A lone asparagine, set on a helix among mostly hydrophobic side chains and a pair of lysines, marked the binding site on the target, an EthD family reductase from Alteromonadales. The binder was a nanobody (VHH). Nothing was measured experimentally: all structures and binding effects were computational predictions.

Target sequence: MLRVAVMYPNTIDADFDFDYFQYDHLPLVKKAYQAHGLVNLEFDIAVSTTGDNKAPYLAIAYLSFKDMAAFMAAMKAEGKMVNADVKNYTSIKPTIQISKSATC

Starting nanobody: QVQLQESGGGLVQAGGSLRLSCAASGSIDFILFMGWYRQAPGKEREFVAGIDMLFYTYYADSVKGRFTISRDNDTVYLQMNSLKPEDTAVYYCAAGANASGGDVYNMQYWGQGTQVTVSS

A model of the two together, with the target as the first chain:
Amino acid sequence: MLRVAVMYPNTIDADFDFDYFQYDHLPLVKKAYQAHGLVNLEFDIAVSTTGDNKAPYLAIAYLSFKDMAAFMAAMKAEGKMVNADVKNYTSIKPTIQISKSATC
Amino acid sequence: QVQLQESGGGLVQAGGSLRLSCAASGSIDFILFMGWYRQAPGKEREFVAGIDMLFYTYYADSVKGRFTISRDNDTVYLQMNSLKPEDTAVYYCAAGANASGGDVYNMQYWGQGTQVTVSS
């Protein structure tokens, strides 16, 4: 399973509309990619970190695909439209990590 | 293997515009980032602009507001407006498995380069 983590850094002056992200953007993402090999869509909203500091990320989206080919096909089909919606909830440029996921 | 084919370089007067294209072909299974780097005579190769597979764009400070990167399928374009003599360089298309655009050491594939010359 391929997992794509889209992590929004908790920086000074960061703007992030959590309601739009959760109730508008992520449903759009799910609808856009469900026909193109999206296996799962999950997200995190930051609570805390260790040491009484601010969490390093405000929010994280997790997209799962069967493999790299499925991910690339989904981005080719709908990635531009999905990216055009990001301005409606944040100006934060995320950190992106692509990983192989497994269960133990 | 991956092949990168640049086009669109040339000679232009200061204030003018050029549009570079880079077509990727071959075994592109893990190409997550495509971009442009440039090298002027006697200088190190430097990052210019890049675009990742999620369509996030990245620009060097020296070109922000003047250059625009875009992607259509496996072809990446660099629209260069308000060109200055200091933009004169060989421009290289590059591709790699790195989602960020700043690290030349992570680029696995390079084009042969196209000359851009901006006259004053």

Residues were numbered sequentially along each chain, not by an antibody scheme. At the start, the binder's CDR2, from Met53 to Tyr58, lay against the target's helical residues Phe71, Met72, Met75, Gly79, Lys80 and Asn83, its loop residues Lys93 and Pro94, and its strand residue Ile96. The binder's Phe30 and Leu32, in CDR1, rested on target Met68. A script chose the mutations, all in the binder, and applied them to the best design so far, called the template.

Binding to the target was examined for the design with Leu54→Met in CDR2 and Ala99→Ile in CDR3, and the predicted result was a gain over the starting template. Leu54 had packed against target Met75 and Ile96, with a backbone hydrogen bond to Asn83. Methionine, longer and more flexible, kept these and also reached target Val6 and Phe71. Ala99 had made no lasting contact, whereas isoleucine met the target's strand residues Ile96 and Ile98. Covering more hydrophobic surface probably helped, though neither mutation was tested alone. Both were carried forward.

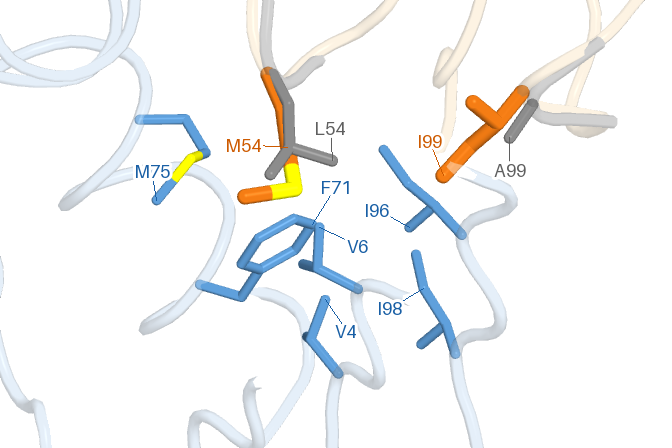
Leu54→Met and Ala99→Ile, with old side chains in gray, new ones in orange, and target Val4, Val6, Phe71, Met75, Ile96 and Ile98 in blue. Here and below, any dashes link polar atoms that lie close in one sampled model; only those that persist from model to model count as bonds in the text.

The computed verdict on Phe30→Lys in CDR1 with Phe55→Gly in CDR2 was greatly reduced binding. Phe30 had leaned on target Met68, and lysine found no steady partner. The ring of Phe55 had covered target Gly79, Lys80 and Asn83, while glycine only grazed Asn83. A contact gained between binder Leu32 and target Met68 apparently could not compensate, and the template was kept.

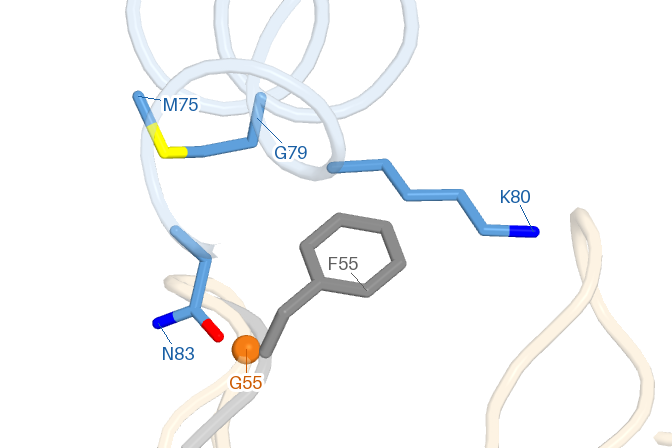
Phe55→Gly beside target Met75, Gly79, Lys80 and Asn83.

Following Phe55→Gly alone, the binder was predicted to bind far less tightly than the template. Again only a faint touch on target Asn83 remained, and binder Tyr56 also lost its contact with target Val86. Removing the ring was thus enough for a large loss. A helical glycine such as target Gly79 leaves a shallow gap between side chains, which a flat ring probably filled well. The mutation was dropped.

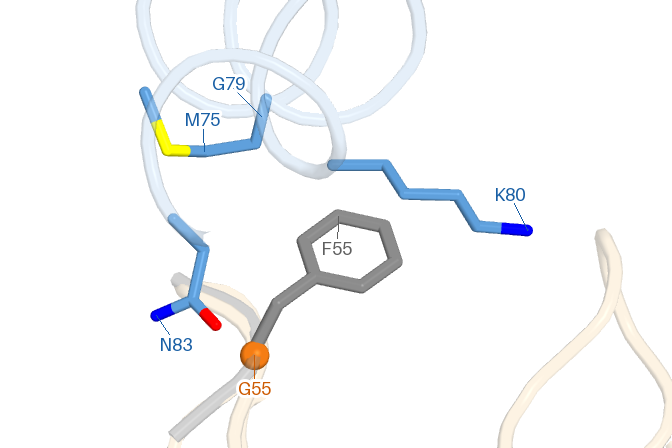
Phe55→Gly with the target's helical residues Met75, Gly79, Lys80 and Asn83.

Phe55→Ser and Thr57→Glu in CDR2, when compared with the template, produced looser modelled binding. Serine lay against target Asn83 but no longer reached Gly79 or Lys80. Glutamate kept the backbone hydrogen bond to target Lys93, yet formed no salt bridge despite the opposite charges. The lost helix packing was the likelier cause, although the two mutations were not separated. Neither was kept.

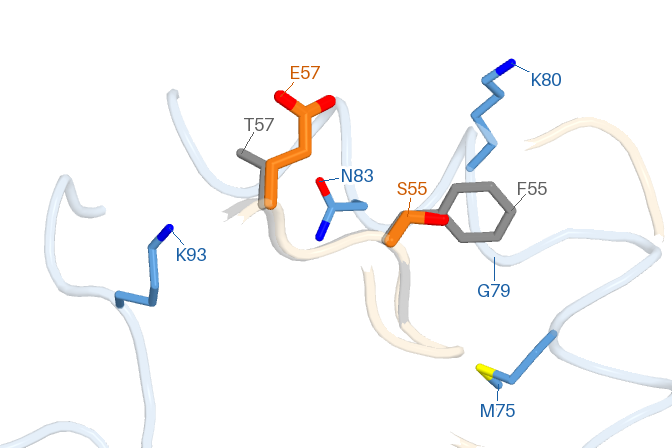
Phe55→Ser and Thr57→Glu with target Met75, Gly79, Lys80, Asn83 and Lys93.

Once Met53→Ile was in CDR2, predicted affinity was higher. In the template, methionine had rested on target Met72; isoleucine sat against Phe71 and Met75 instead, which binder Met54 also contacted. A branched, less flexible side chain may have fitted this hydrophobic cluster more snugly and given up less freedom on binding. This design became the template.

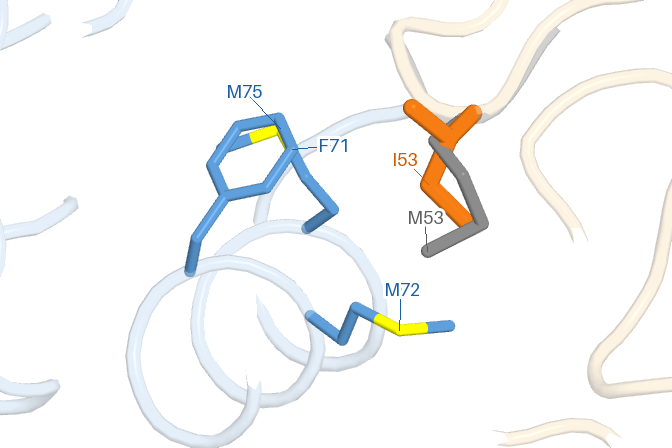
Met53→Ile with target Phe71, Met72 and Met75.

For the design with Asp52→Asn and Tyr56→Phe, both in CDR2, the computed result was a gain in binding over the template. Position 52 only brushed target Ile96 before and after, and phenylalanine lay on target Val86, Pro94 and Ile96 just as tyrosine had. Nearby, binder Thr57 gained a further hydrogen bond to target Lys93. Shedding a charge and a hydroxyl may have made the loop easier to bury against nonpolar surface, but the credit could not be assigned to either mutation. Both entered the template.

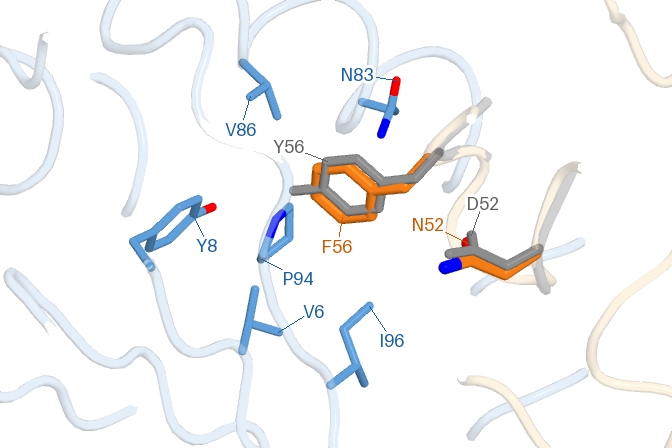
Tyr56→Phe and Asp52→Asn with target Val6, Tyr8, Asn83, Val86, Pro94 and Ile96.

The verdict on Phe56→Arg was sharply reduced predicted binding. Arginine stayed on target Pro94 and formed a hydrogen bond to Asn83, but gave up the ring's contacts with Val86 and Ile96. The backbone hydrogen bond to target Asn83 also shifted from binder Met54 to Phe55. The new polar contact probably could not repay the cost of lost packing and of placing a charge in a hydrophobic patch. Phe56 was retained.

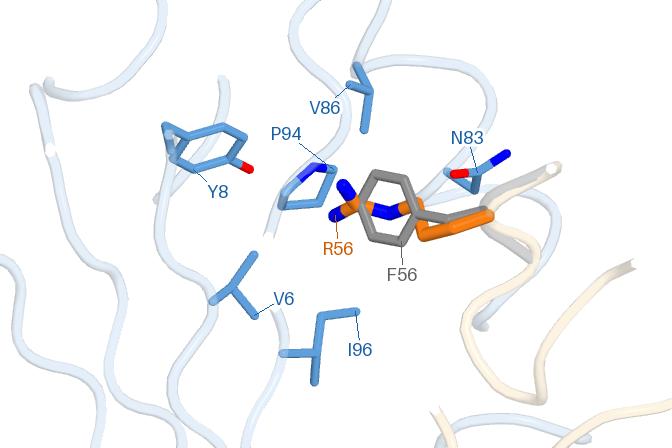
Phe56→Arg with target Val6, Tyr8, Asn83, Val86, Pro94 and Ile96.

Following Ser100→Gln in CDR3, the binder was expected to bind about as tightly as the template. Serine had only skimmed target Ile96, while the longer glutamine made a hydrogen bond to that residue's backbone. Such a bond often just replaces one with water, which might explain the lack of benefit. The template stayed as it was.

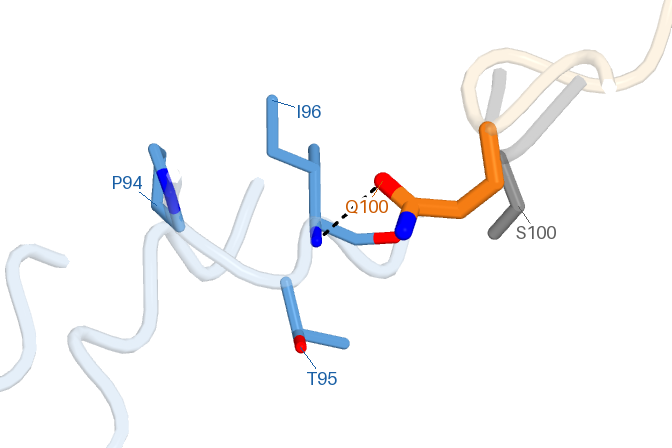
Ser100→Gln with target Pro94, Thr95 and Ile96.

Phe30→Gly in CDR1, set against the template, produced roughly equivalent computed binding. By this stage Phe30 had only a glancing contact with target Met72, and the same held for glycine. The ring therefore seemed to contribute little to the interface. The mutation was not adopted.

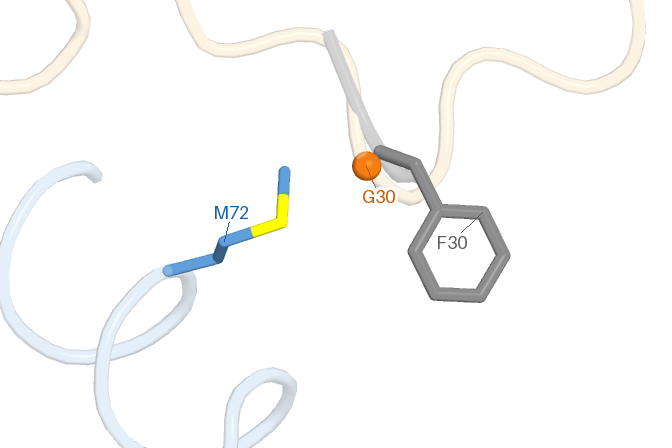
Phe30→Gly with target Met72.

Once Phe55→Ile and Thr57→Leu were in the sequence, modelled affinity was much lower. Isoleucine held on to target Lys80 and Asn83 and added a backbone hydrogen bond to Asn83, but left Gly79 uncovered. Leucine lost the hydrogen bonds that Thr57 had made to target Lys93 through its backbone and side chain, and scarcely met that residue. A poorer fit on the helix, the loss of the polar anchor, or both could have been responsible. The design was set aside.

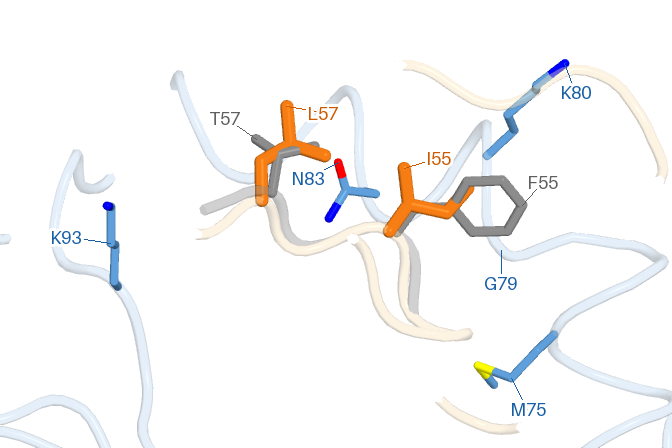
Phe55→Ile and Thr57→Leu with target Met75, Gly79, Lys80, Asn83 and Lys93.

Binding was examined for Phe30→Gly together with Ser100→Gln, and the prediction was near parity with the template. Position 30 still only grazed target Met72. Glutamine this time brushed target Pro94, Thr95 and Ile96 without a hydrogen bond, suggesting that its earlier bond was easily lost. Two mutations that were neutral apart remained so together, and neither was carried forward.

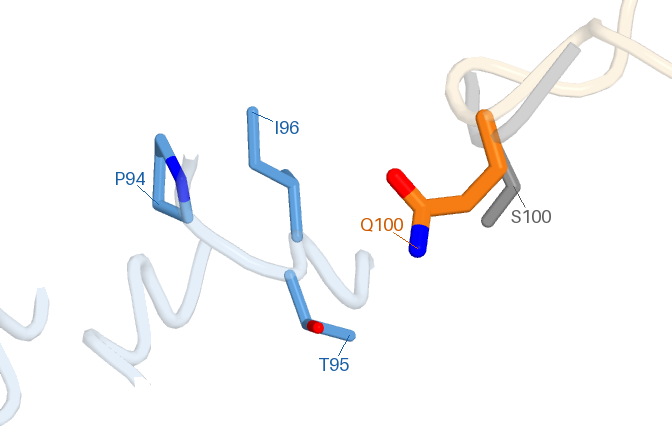
Ser100→Gln beside target Pro94, Thr95 and Ile96.

The modelled verdict on Tyr105→Gly in CDR3 was essentially unchanged binding. Neither residue made a stable contact with the target, which probably explained why so large a side chain could be removed. Binder Phe56 picked up a contact with target Val6, to no evident advantage. The template kept Tyr105.

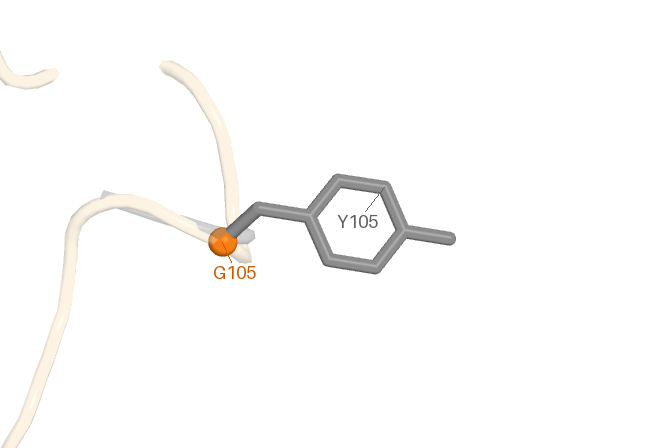
Tyr105→Gly, with no target residue close enough to be drawn.

Following Phe55→Gly, now in the template carrying Asn52, Ile53 and Phe56, the binder was predicted to bind less tightly. As before, packing on target Gly79, Lys80 and Asn83 dwindled to a light touch on Asn83. The loss was plain rather than large, a difference these contacts did not explain. The changes around the ring had not made it dispensable, and Phe55 stayed.

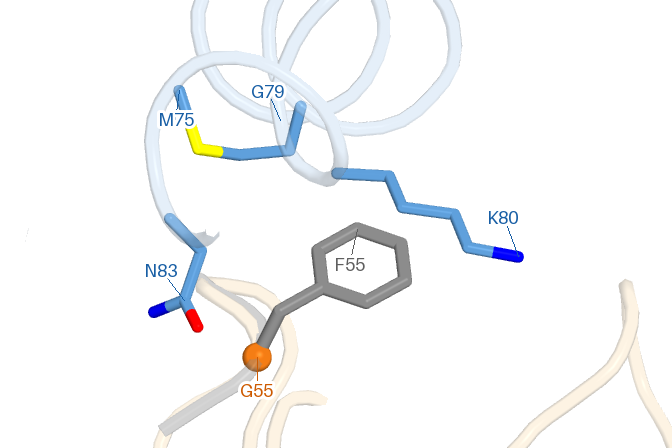
Phe55→Gly next to target Met75, Gly79, Lys80 and Asn83.

Ile31→Val in CDR1 produced predicted binding about equivalent to the template's. Both side chains made only marginal contact with target Met72, so trimming one carbon presumably removed little buried surface. The mutation was not kept.

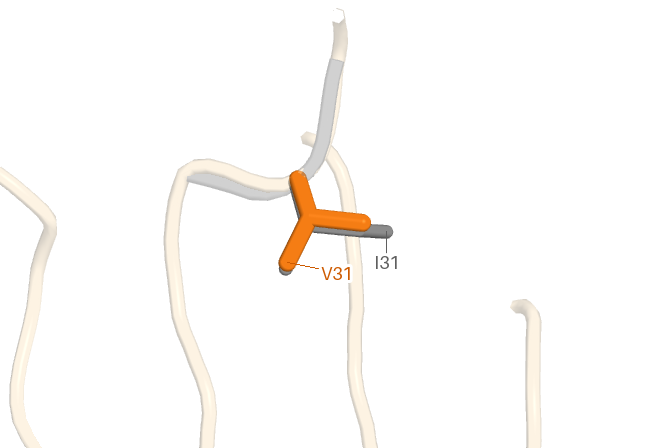
Ile31→Val, with no target residue near enough to be drawn.

Once Ile28→Thr in CDR1 and Ser100→Gln were in place, computed affinity was about unchanged. Position 28 just skimmed target Met72 whether it was hydrophobic or polar. Glutamine again replaced serine's faint contact with a hydrogen bond to the backbone of target Ile96, again with no apparent return. The template was retained.

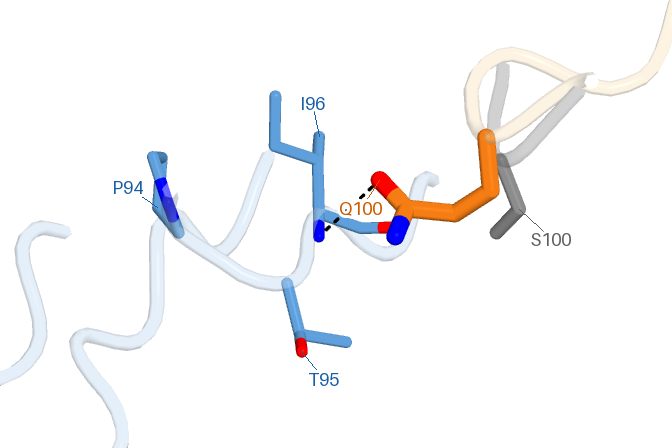
Ser100→Gln near target Pro94, Thr95 and Ile96.

For Ser100→Gln with Gly101→Asp, both in CDR3, the predicted result was binding on a par with the template. Glutamine lay against target Thr95 as well as bonding to the backbone of Ile96, while position 101 had no steady partner as either glycine or aspartate. The added contacts were probably too peripheral to matter, and neither mutation was adopted.

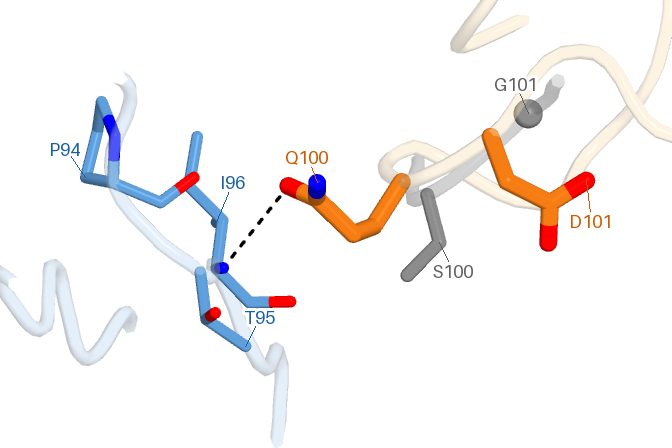
Ser100→Gln and Gly101→Asp with target Pro94, Thr95 and Ile96.

The best design overall carried Asp52→Asn, Met53→Ile, Leu54→Met, Tyr56→Phe and Ala99→Ile. It was predicted to bind far better than the starting nanobody, and its interface was modelled with confidence.

Final nanobody: QVQLQESGGGLVQAGGSLRLSCAASGSIDFILFMGWYRQAPGKEREFVAGINIMFFTYYADSVKGRFTISRDNDTVYLQMNSLKPEDTAVYYCAAGANISGGDVYNMQYWGQGTQVTVSS

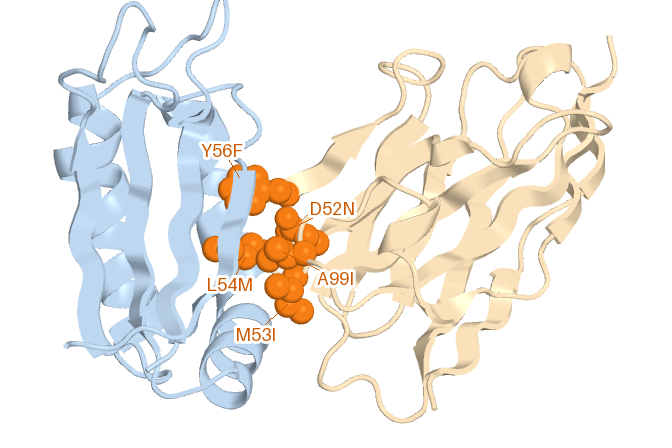
The whole final complex, with the target in pale blue, the binder in pale orange and the side chains that differ from the start as orange spheres.

The predictions favored a binder whose interface was carried by CDR2 positions 53 to 57, a hydrophobic run ending in a polar anchor. Branched Ile53 suited target Phe71 and Met75. Long, flexible Met54 shared those residues and reached the target's strands at Val4, Val6 and Ile96, while its backbone bonded to Asn83. Phenylalanine fared best of the residues tried at both 55 and 56, the former covering target Gly79, Lys80 and Asn83, the latter target Val86, Pro94 and Ile96. Thr57 supplied hydrogen bonds to target Lys93. At the edges, binder Leu32 lay on target Met68 and Met72, and binder Ile99 on target Ile96, though the separate worth of these two residues, like that of binder Asn52, was not tested.

The predictions disfavored glycine at binder position 55, arginine at 56, and both designs that replaced Phe55 and Thr57 together. They were largely indifferent to Phe30→Gly and to the mutations tried at 28, 31, 100, 101 and 105, even where a hydrogen bond was added. What they favored was close nonpolar packing across the target's helical and strand residues, with the hydrogen bonds to its Asn83 and Lys93 left intact.